# Designing a minibinder against a helix-turn-helix regulator, one candidate at a time

The target is a helix-turn-helix transcriptional regulator from Limosilactobacillus mucosae, possibly one domain of it.

Target sequence: MKRARLRQERLERGMSYQDVANELGISSVYVRKIESGDRNPGFVTALRFGNLFGVGAKELFPDIFLQAYDTKRTKKGEKNGKR

Starting minibinder, the first parent sequence: EEEEEEEEELEEEIARLLAALVQAVPAQYRAAFRSFIREIMSEIERADSEDEIDELMWRLYRYFVRKNGDEAAAKYASVFERLHRVVVPLKAAQ

Co-folded model of the target and the binder:
Amino acid sequence: MKRARLRQERLERGMSYQDVANELGISSVYVRKIESGDRNPGFVTALRFGNLFGVGAKELFPDIFLQAYDTKRTKKGEKNGKR
Amino acid sequence: EEEEEEEEELEEEIARLLAALVQAVPAQYRAAFRSFIREIMSEIERADSEDEIDELMWRLYRYFVRKNGDEAAAKYASVFERLHRVVVPLKAAQ
């Protein structure tokens, strides 16, 4: 549910987790956990998923995209005099 | 001495990559984008983990998507990938 577009694109292409893993240079277990939402990809891996499926990372990882968009936490926290 | 030269090379590459991203946004947003980049890079200097750096890279990418659209921003994925790859070792060297 959380990453439904990611699963959809993989299945429409008839790709296994191993097929995706081979394309991205990561483990098939990691691909599976990324798709299920149990693990987050790093920034670069997320962009590579986008390139593989021809779909923007925003649509593939809406939950991560919103988290990086978490200005509510930043605004409410106020800057602590960062150095 | 060797580390100072490496850091300068990484800093120069970062500057070139960021300049390319600035040139890619519509001209009317370039000054604001430069200001936002300065804020993000300042936050990266303070970051203590790769997770924090990833979050900051996502904030930068989101801004770029907002100004250029998802399709156009995807054309710069390699620039963002390279930027991330340079920023991480520069941070570790400091």

Every structure and every verdict on binding here was computed, not measured.

1. The first candidate carried one mutation, E81I, in the binder's helix 4. In the parent sequence, E81 lay against the target's V44 and formed a salt bridge with the target's R48. Note: E81I was expected to strengthen the complex with the target, and by a large margin, so it became the new parent sequence. The modelled I81 packed on the target's V44, L47 and R48, and the binder's neighbouring A77 now reached L47 as well. The salt bridge was gone, but a greasy side chain probably suits V44 and L47 better than a charged one.

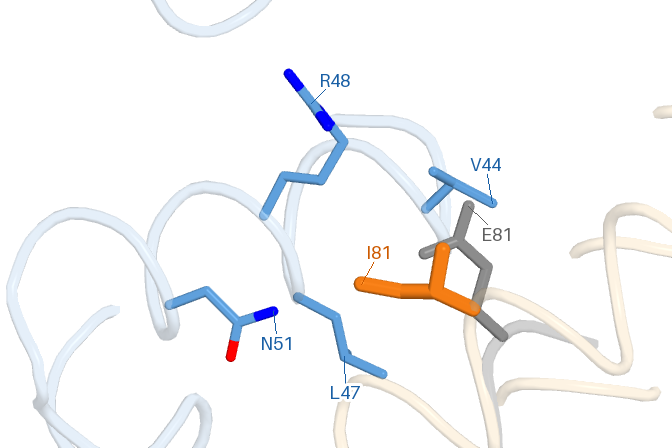
Close-up of E81I with the target's V44, L47, R48 and N51; the old side chain is gray, the new one orange and the target's residues blue. Only one of the repeated predictions is pictured each time, with dashes for its possible hydrogen bonds; the text goes by what most predictions agree on, which may be fewer bonds.

2. The next candidate stayed at that position with I81M. The parent's I81 touched the target's V44, L47 and R48. I81M was a predicted loss for binding, a plain one, and the parent sequence kept its isoleucine. M81 still met the same three target residues, so its own contacts don't explain the drop. Further along helix 4, the binder's D70 lost its contact with the target's G56 and its hydrogen bonds to the backbone of K58 and E59. Perhaps the more flexible methionine simply settled less well than isoleucine.

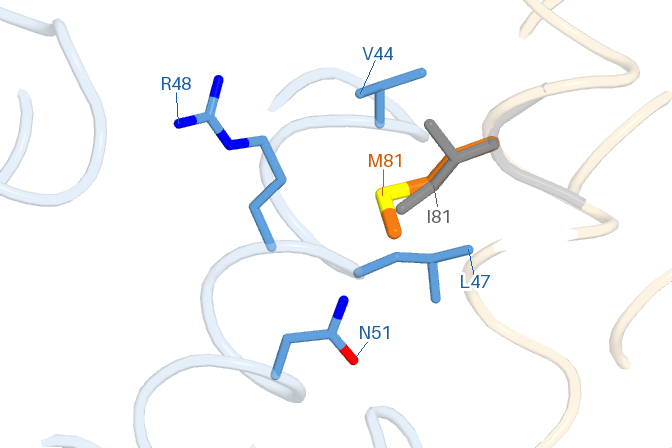
Close-up of I81M with the target's V44, L47, R48 and N51.

3. This candidate combined two mutations, M57Y in helix 3 and A77W in helix 4. M57 packed on the target's F43, and the small A77 sat against the target's L47. What M57Y and A77W did together, basically, was reduce predicted binding, and by a lot; the parent sequence stood. The model gave no reliable placement for this variant, so there are no new contacts to discuss. Both replacements are bulkier than what they replaced, and crowding is a fair guess, but the pair can't tell us which one did the harm.

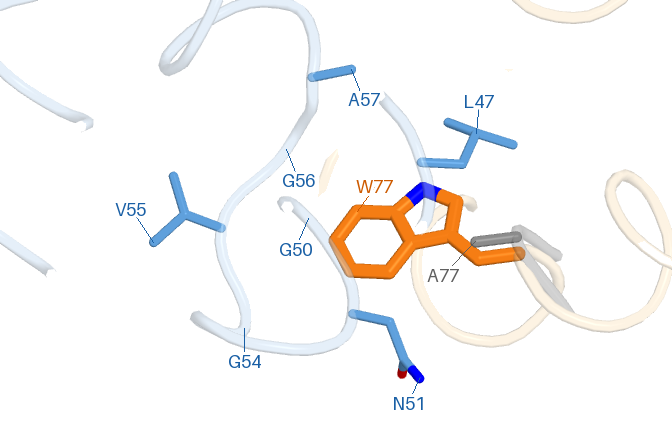
Close-up of A77W with the target's L47, G50, N51, G54, V55, G56 and A57.

4. Next came F80E, a single mutation in helix 4. The binder's F80 packed on the target's F43 and L47. Predicted affinity after F80E stood far below that of the parent sequence, which was retained. E80 still touched F43 but no longer L47, and the binder's W58 lost its contact with the target's F65. The binder's Y61 did gain a hydrogen bond to the backbone of the target's A57, which evidently wasn't enough. The likely reason is plain: a negative charge is poor company for phenylalanine and leucine.

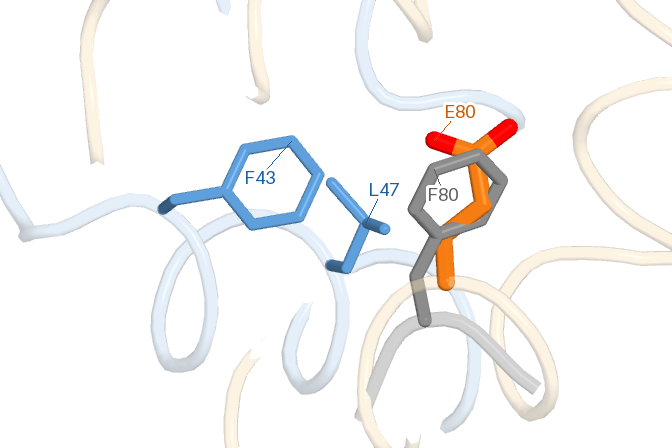
Close-up of F80E with the target's F43 and L47.

5. Two helix 4 mutations came together here, D70L and I81V. D70 touched the target's G56 and K58, and its side chain hydrogen-bonded to the backbone of K58 and E59, despite sitting near the like charge of E59. I81 packed on V44, L47 and R48. For the D70L and I81V variant, the interface with the target was predicted to be far worse, and the parent sequence was unchanged. No dependable pose came out of the model. Leucine's side chain can't form the hydrogen bonds that aspartate did, which may be part of it, though valine changed at the same time.

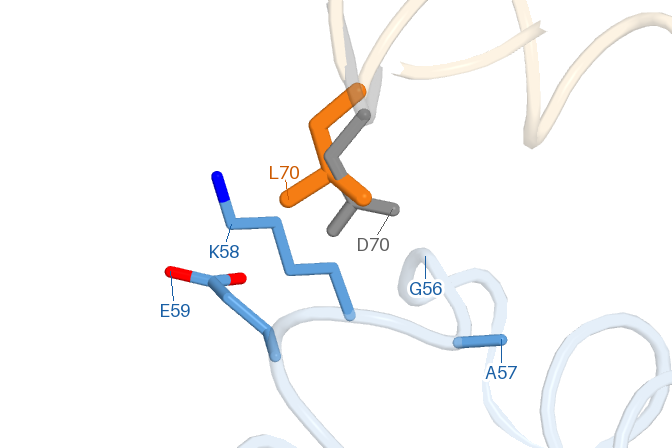
Close-up of D70L with the target's G56, A57, K58 and E59.

6. This candidate had three mutations: R62A in helix 3, with F80L and R85A in helix 4. R62 lay along the target's F65 and A68, F80 packed on F43 and L47, and R85 sat near the like charge of the target's R48. Note: R62A, F80L and R85A together were expected to weaken the complex with the target, so the parent sequence stayed. The whole pose shifted. A62 kept F65 but lost A68, L80 held both of its neighbours, and A85 made no steady contact. D70's backbone hydrogen bonds also disappeared. Alanine's smaller surface at 62 may have contributed, but three changes moved at once.

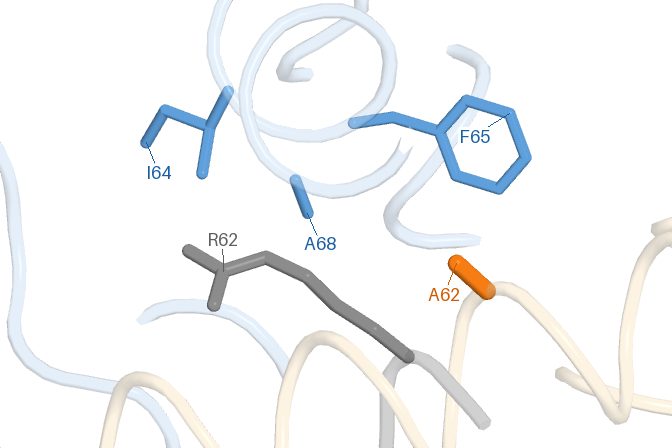
Close-up of R62A with the target's I64, F65 and A68.

7. D70L returned, this time with D54Y in helix 3. D54 packed on the target's F43 and hydrogen-bonded to its backbone, while D70 had the same G56, K58 and E59 contacts as before. The D54Y and D70L pair was a large predicted loss for binding, and the parent sequence carried on. Again the model offered no pose to trust. Both mutations took away an aspartate that was hydrogen-bonding to the target's backbone, and that shared loss is the simplest inference, though neither change was tested alone.

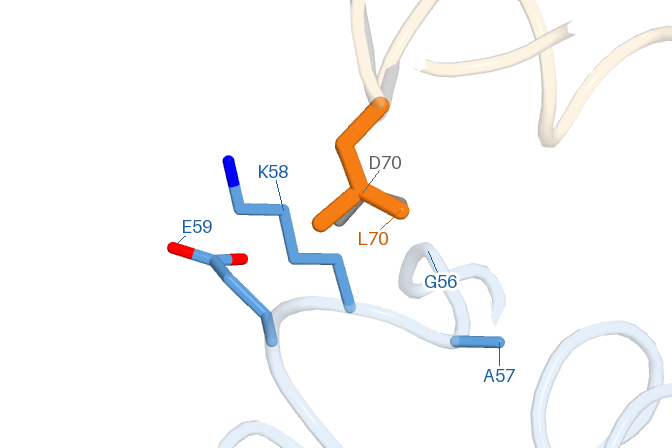
Close-up of D70L with the target's G56, A57, K58 and E59.

8. Here was a single mutation in helix 3, R62E. The parent's R62 packed on the target's F65 and A68. What R62E did, basically, was reduce predicted binding, again by a lot, so the arginine stayed. E62 still reached F65 but not A68. Nearby, the binder's V65 lost F65, and D70 lost K58 along with its hydrogen bond there. A shorter, acidic side chain probably covers this greasy patch less well than arginine's long one.

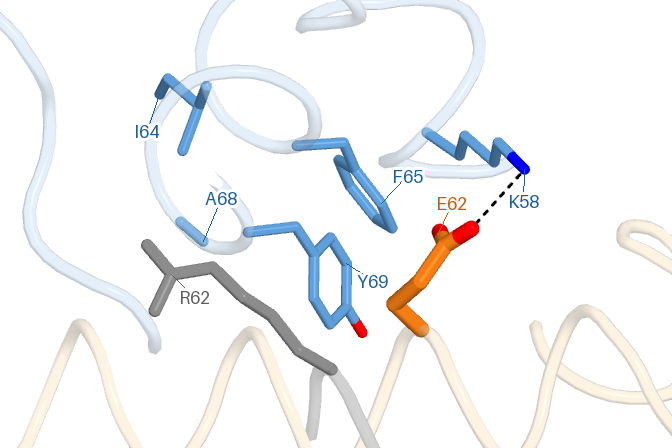
Close-up of R62E with the target's K58, I64, F65, A68 and Y69.

9. Three mutations came next: V65M and R66Y in helix 3, and F80L in helix 4. V65 packed on the target's F65, R66 had no steady contact with the target, and F80 packed on F43 and L47. Predicted affinity after V65M, R66Y and F80L stood far below that of the parent sequence, which remained in place. M65 added the target's K58 to its F65 contact, Y66 still touched nothing steadily, and L80 held F43 and L47. D70, however, lost G56 and both backbone hydrogen bonds. Leucine lacks phenylalanine's aromatic ring, which may matter beside F43, but this trio can't prove it.

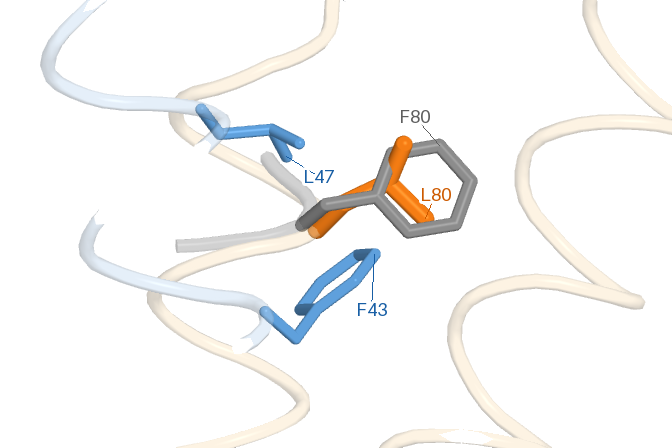
Close-up of F80L with the target's F43 and L47.

10. This candidate paired E11K in helix 1 with A74L in helix 4. E11 made no steady contact with the target, and A74 only brushed the target's N51 and G56. For the E11K and A74L variant, the interface with the target was predicted to be better, and both mutations entered the parent sequence. K11 still touched nothing, while L74 now packed on the target's G50, G54 and V55. That came even though D70 lost its K58 contact and its backbone hydrogen bonds. The larger greasy side chain at 74 is the likelier source of the gain, but E11K wasn't separated from it.

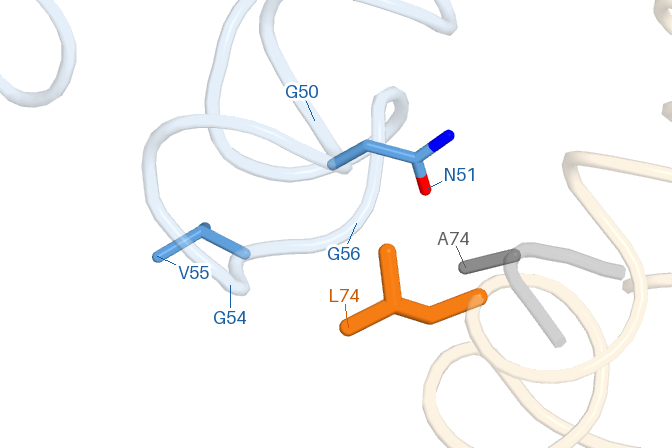
Close-up of A74L with the target's G50, N51, G54, V55 and G56.

11. The mutations here were R59E in helix 3 and H84Y in helix 4. The binder's R59 had no steady contact with the target, and H84 packed on the target's F43 and V44. Note: R59E and H84Y together were expected to leave the complex with the target about unchanged, and the parent sequence wasn't replaced. The binder's new E59 formed a salt bridge with the target's R73, as opposite charges can, and Y84 kept F43 and V44. So an extra salt bridge appeared in the model without any predicted benefit, and the contacts don't say why.

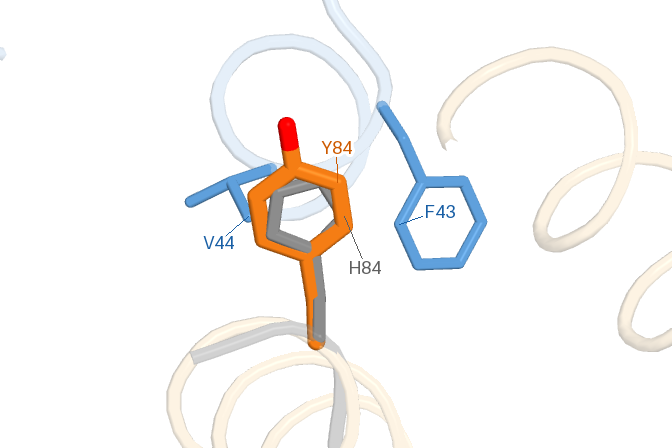
Close-up of H84Y with the target's F43 and V44.

12. A single mutation followed in helix 2, F36K. F36 made no steady contact with the target. F36K was predicted to be about binding-neutral, and the parent sequence kept its phenylalanine. K36 didn't touch the target either, which fits the result: this position appears to lie outside the interface.

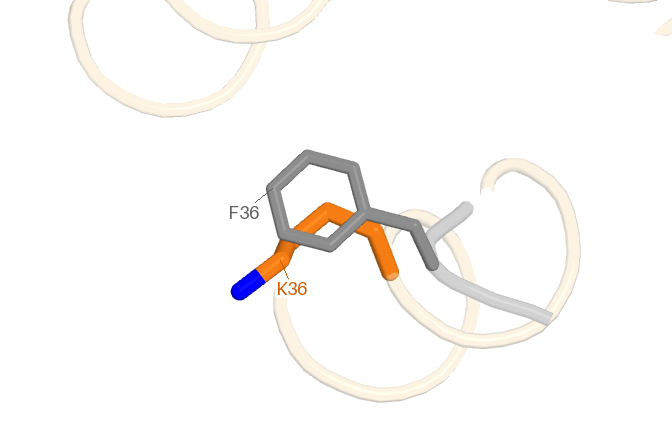
Close-up of F36K, where no target residue is near enough to be drawn.

13. Back in helix 4, D70N and I81V were tried together. In this parent sequence D70 touched the target's G56 and sat near the like charge of E59, while I81 packed on V44 and L47. What D70N and I81V did, basically, was reduce predicted binding, and the parent sequence held. N70 only grazed G56, K58 and E59, even with the negative charge removed. V81 kept V44 and L47, but valine is smaller than isoleucine and probably fills that greasy spot less fully. How the loss divides between the two is unknown.

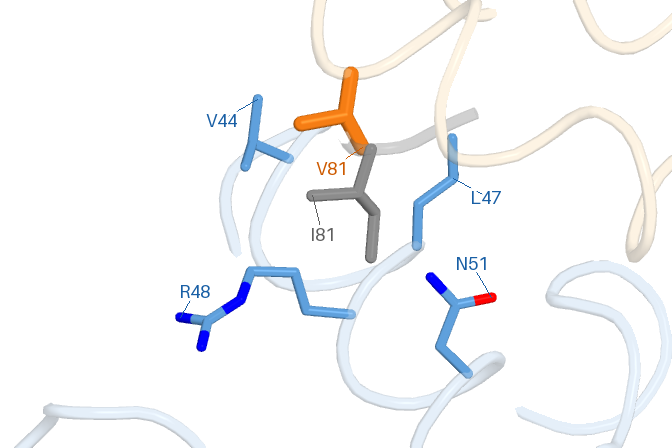
Close-up of I81V with the target's V44, L47, R48 and N51.

14. This candidate introduced two tryptophans in helix 4, D70W and F80W. D70 had its G56 contact and the nearby E59, and F80 packed on F43 and L47. Predicted affinity after D70W and F80W stood far below that of the parent sequence, so neither was kept. W70 actually spread over the target's G54, V55 and G56, and W80 still met F43 and L47, but the binder's A77 lost L47. More contact at one position didn't mean a better complex; the sheer size of the two side chains may have strained the fit.

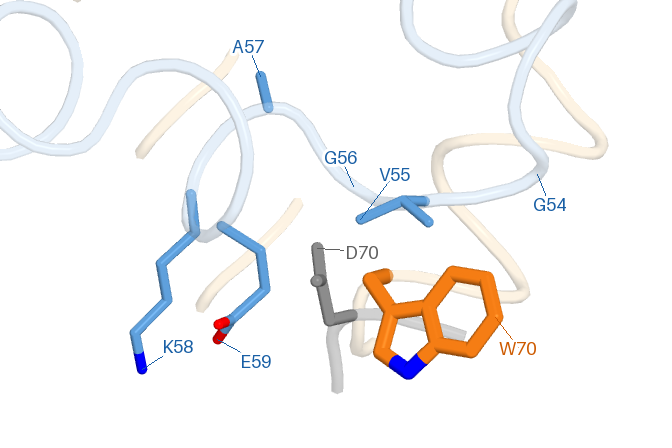
Close-up of D70W with the target's G54, V55, G56, A57, K58 and E59.

15. Three mutations came together: D54N in helix 3, with S78N and H84Y in helix 4. D54 packed on the target's F43 and hydrogen-bonded to its backbone, S78 had no steady contact, and H84 packed on F43 and V44. For the D54N, S78N and H84Y variant, the interface with the target was predicted to be better, and all three joined the parent sequence. N54 kept the backbone hydrogen bond, N78 gained one to the target's N51, and Y84 held its neighbours. D70 also regained its hydrogen bonds to K58 and E59. The new polar pairing at 78 may have helped, but the three weren't separated.

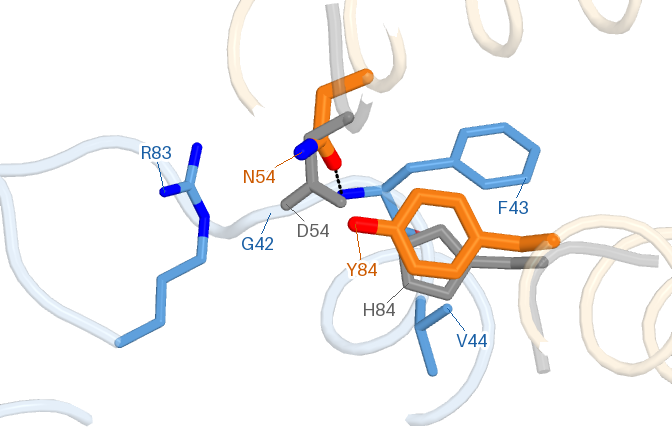
Close-up of D54N and H84Y with the target's G42, F43, V44 and R83.

16. The mutations here were E9A in helix 1, A31E in helix 2 and R85Q in helix 4. E9 and A31 made no steady contact with the target, and R85 sat near the like charge of the target's R48. Note: E9A, A31E and R85Q together were expected to leave the complex with the target about as it was, and the parent sequence stayed. None of the new residues touched the target steadily. Relieving the repulsion at R48 brought no visible benefit, perhaps because it was weak to begin with.

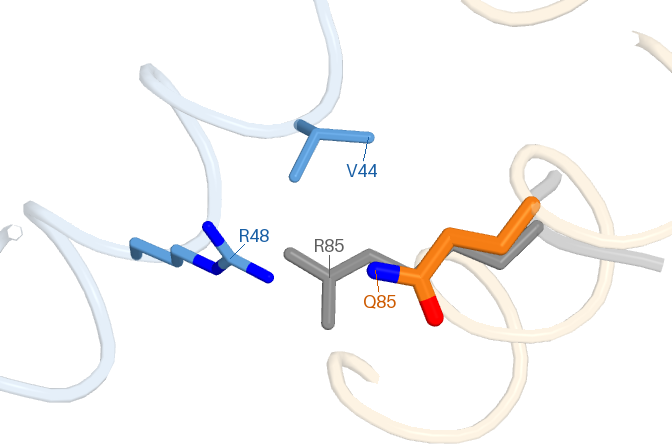
Close-up of R85Q with the target's V44 and R48.

17. This candidate combined E55A in helix 3 with L74W and A77Y in helix 4. E55 just brushed the target's Y69, L74 packed on G50, G54, V55 and G56, and A77 packed on L47. The E55A, L74W and A77Y set was a large predicted loss for binding, and the parent sequence was kept. The pose shifted. W74 held only G54 and V55, while Y77 reached L47, G50 and N51 and hydrogen-bonded to the backbone of A57. Elsewhere, Y61 lost L47 and D70 lost K58. The two large aromatics probably pushed the helix out of place, though no single mutation can be blamed.

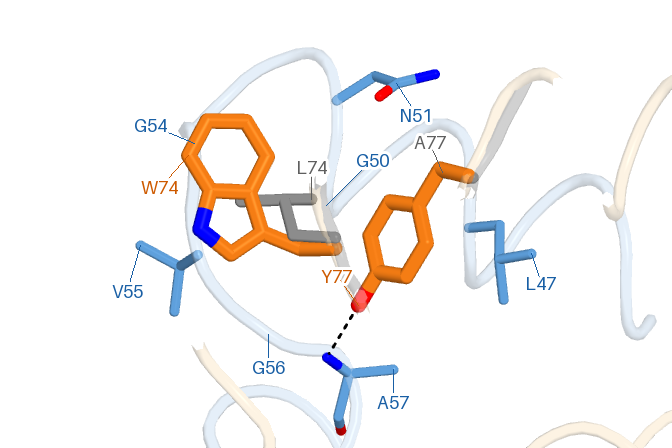
Close-up of L74W and A77Y with the target's L47, G50, N51, G54, V55, G56 and A57.

The best design overall was therefore the parent sequence left standing, with E11K, D54N, A74L, S78N, E81I and H84Y relative to the start. It was predicted to bind far better than the starting design.

Best design: EEEEEEEEELKEEIARLLAALVQAVPAQYRAAFRSFIREIMSEIERADSEDEINELMWRLYRYFVRKNGDEAALKYANVFIRLYRVVVPLKAAQ

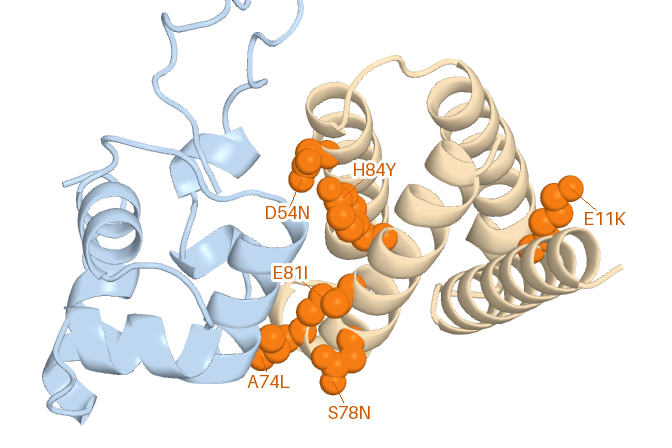
The whole final complex, with the target pale blue, the binder pale orange and the side chains that differ from the start shown as orange spheres.

So what does this target want from a binder? The predictions favored a greasy ridge on helix 4 facing the target's F43, V44 and L47. Position 81 wanted isoleucine: glutamate and methionine each did worse alone, and valine appeared only in losing pairs. Position 80 wanted an uncharged aromatic, best as phenylalanine; glutamate was clearly poor, while leucine and tryptophan failed only in company. At 74, leucine looked right over the target's G50, G54 and V55, and tryptophan looked too large. Position 77 seemed to need something small.

Around that ridge, polar groups had particular jobs. Aspartate at 70 could hydrogen-bond to the backbone of the target's K58 and E59, and every set that replaced it lost ground, although one better design did without those bonds. Position 54 favored a small side chain able to hydrogen-bond to F43's backbone, and asparagine at 78 could pair with the target's N51. On helix 3, W58 and Y61 supplied aromatic surface throughout and were never varied, and R62 was better left long and basic than made acidic.

What to avoid, then, is charge against the F43 and L47 patch, and oversized aromatics where helix 4 runs close to the target. Changes at positions away from the interface, such as 36, did little in the predictions.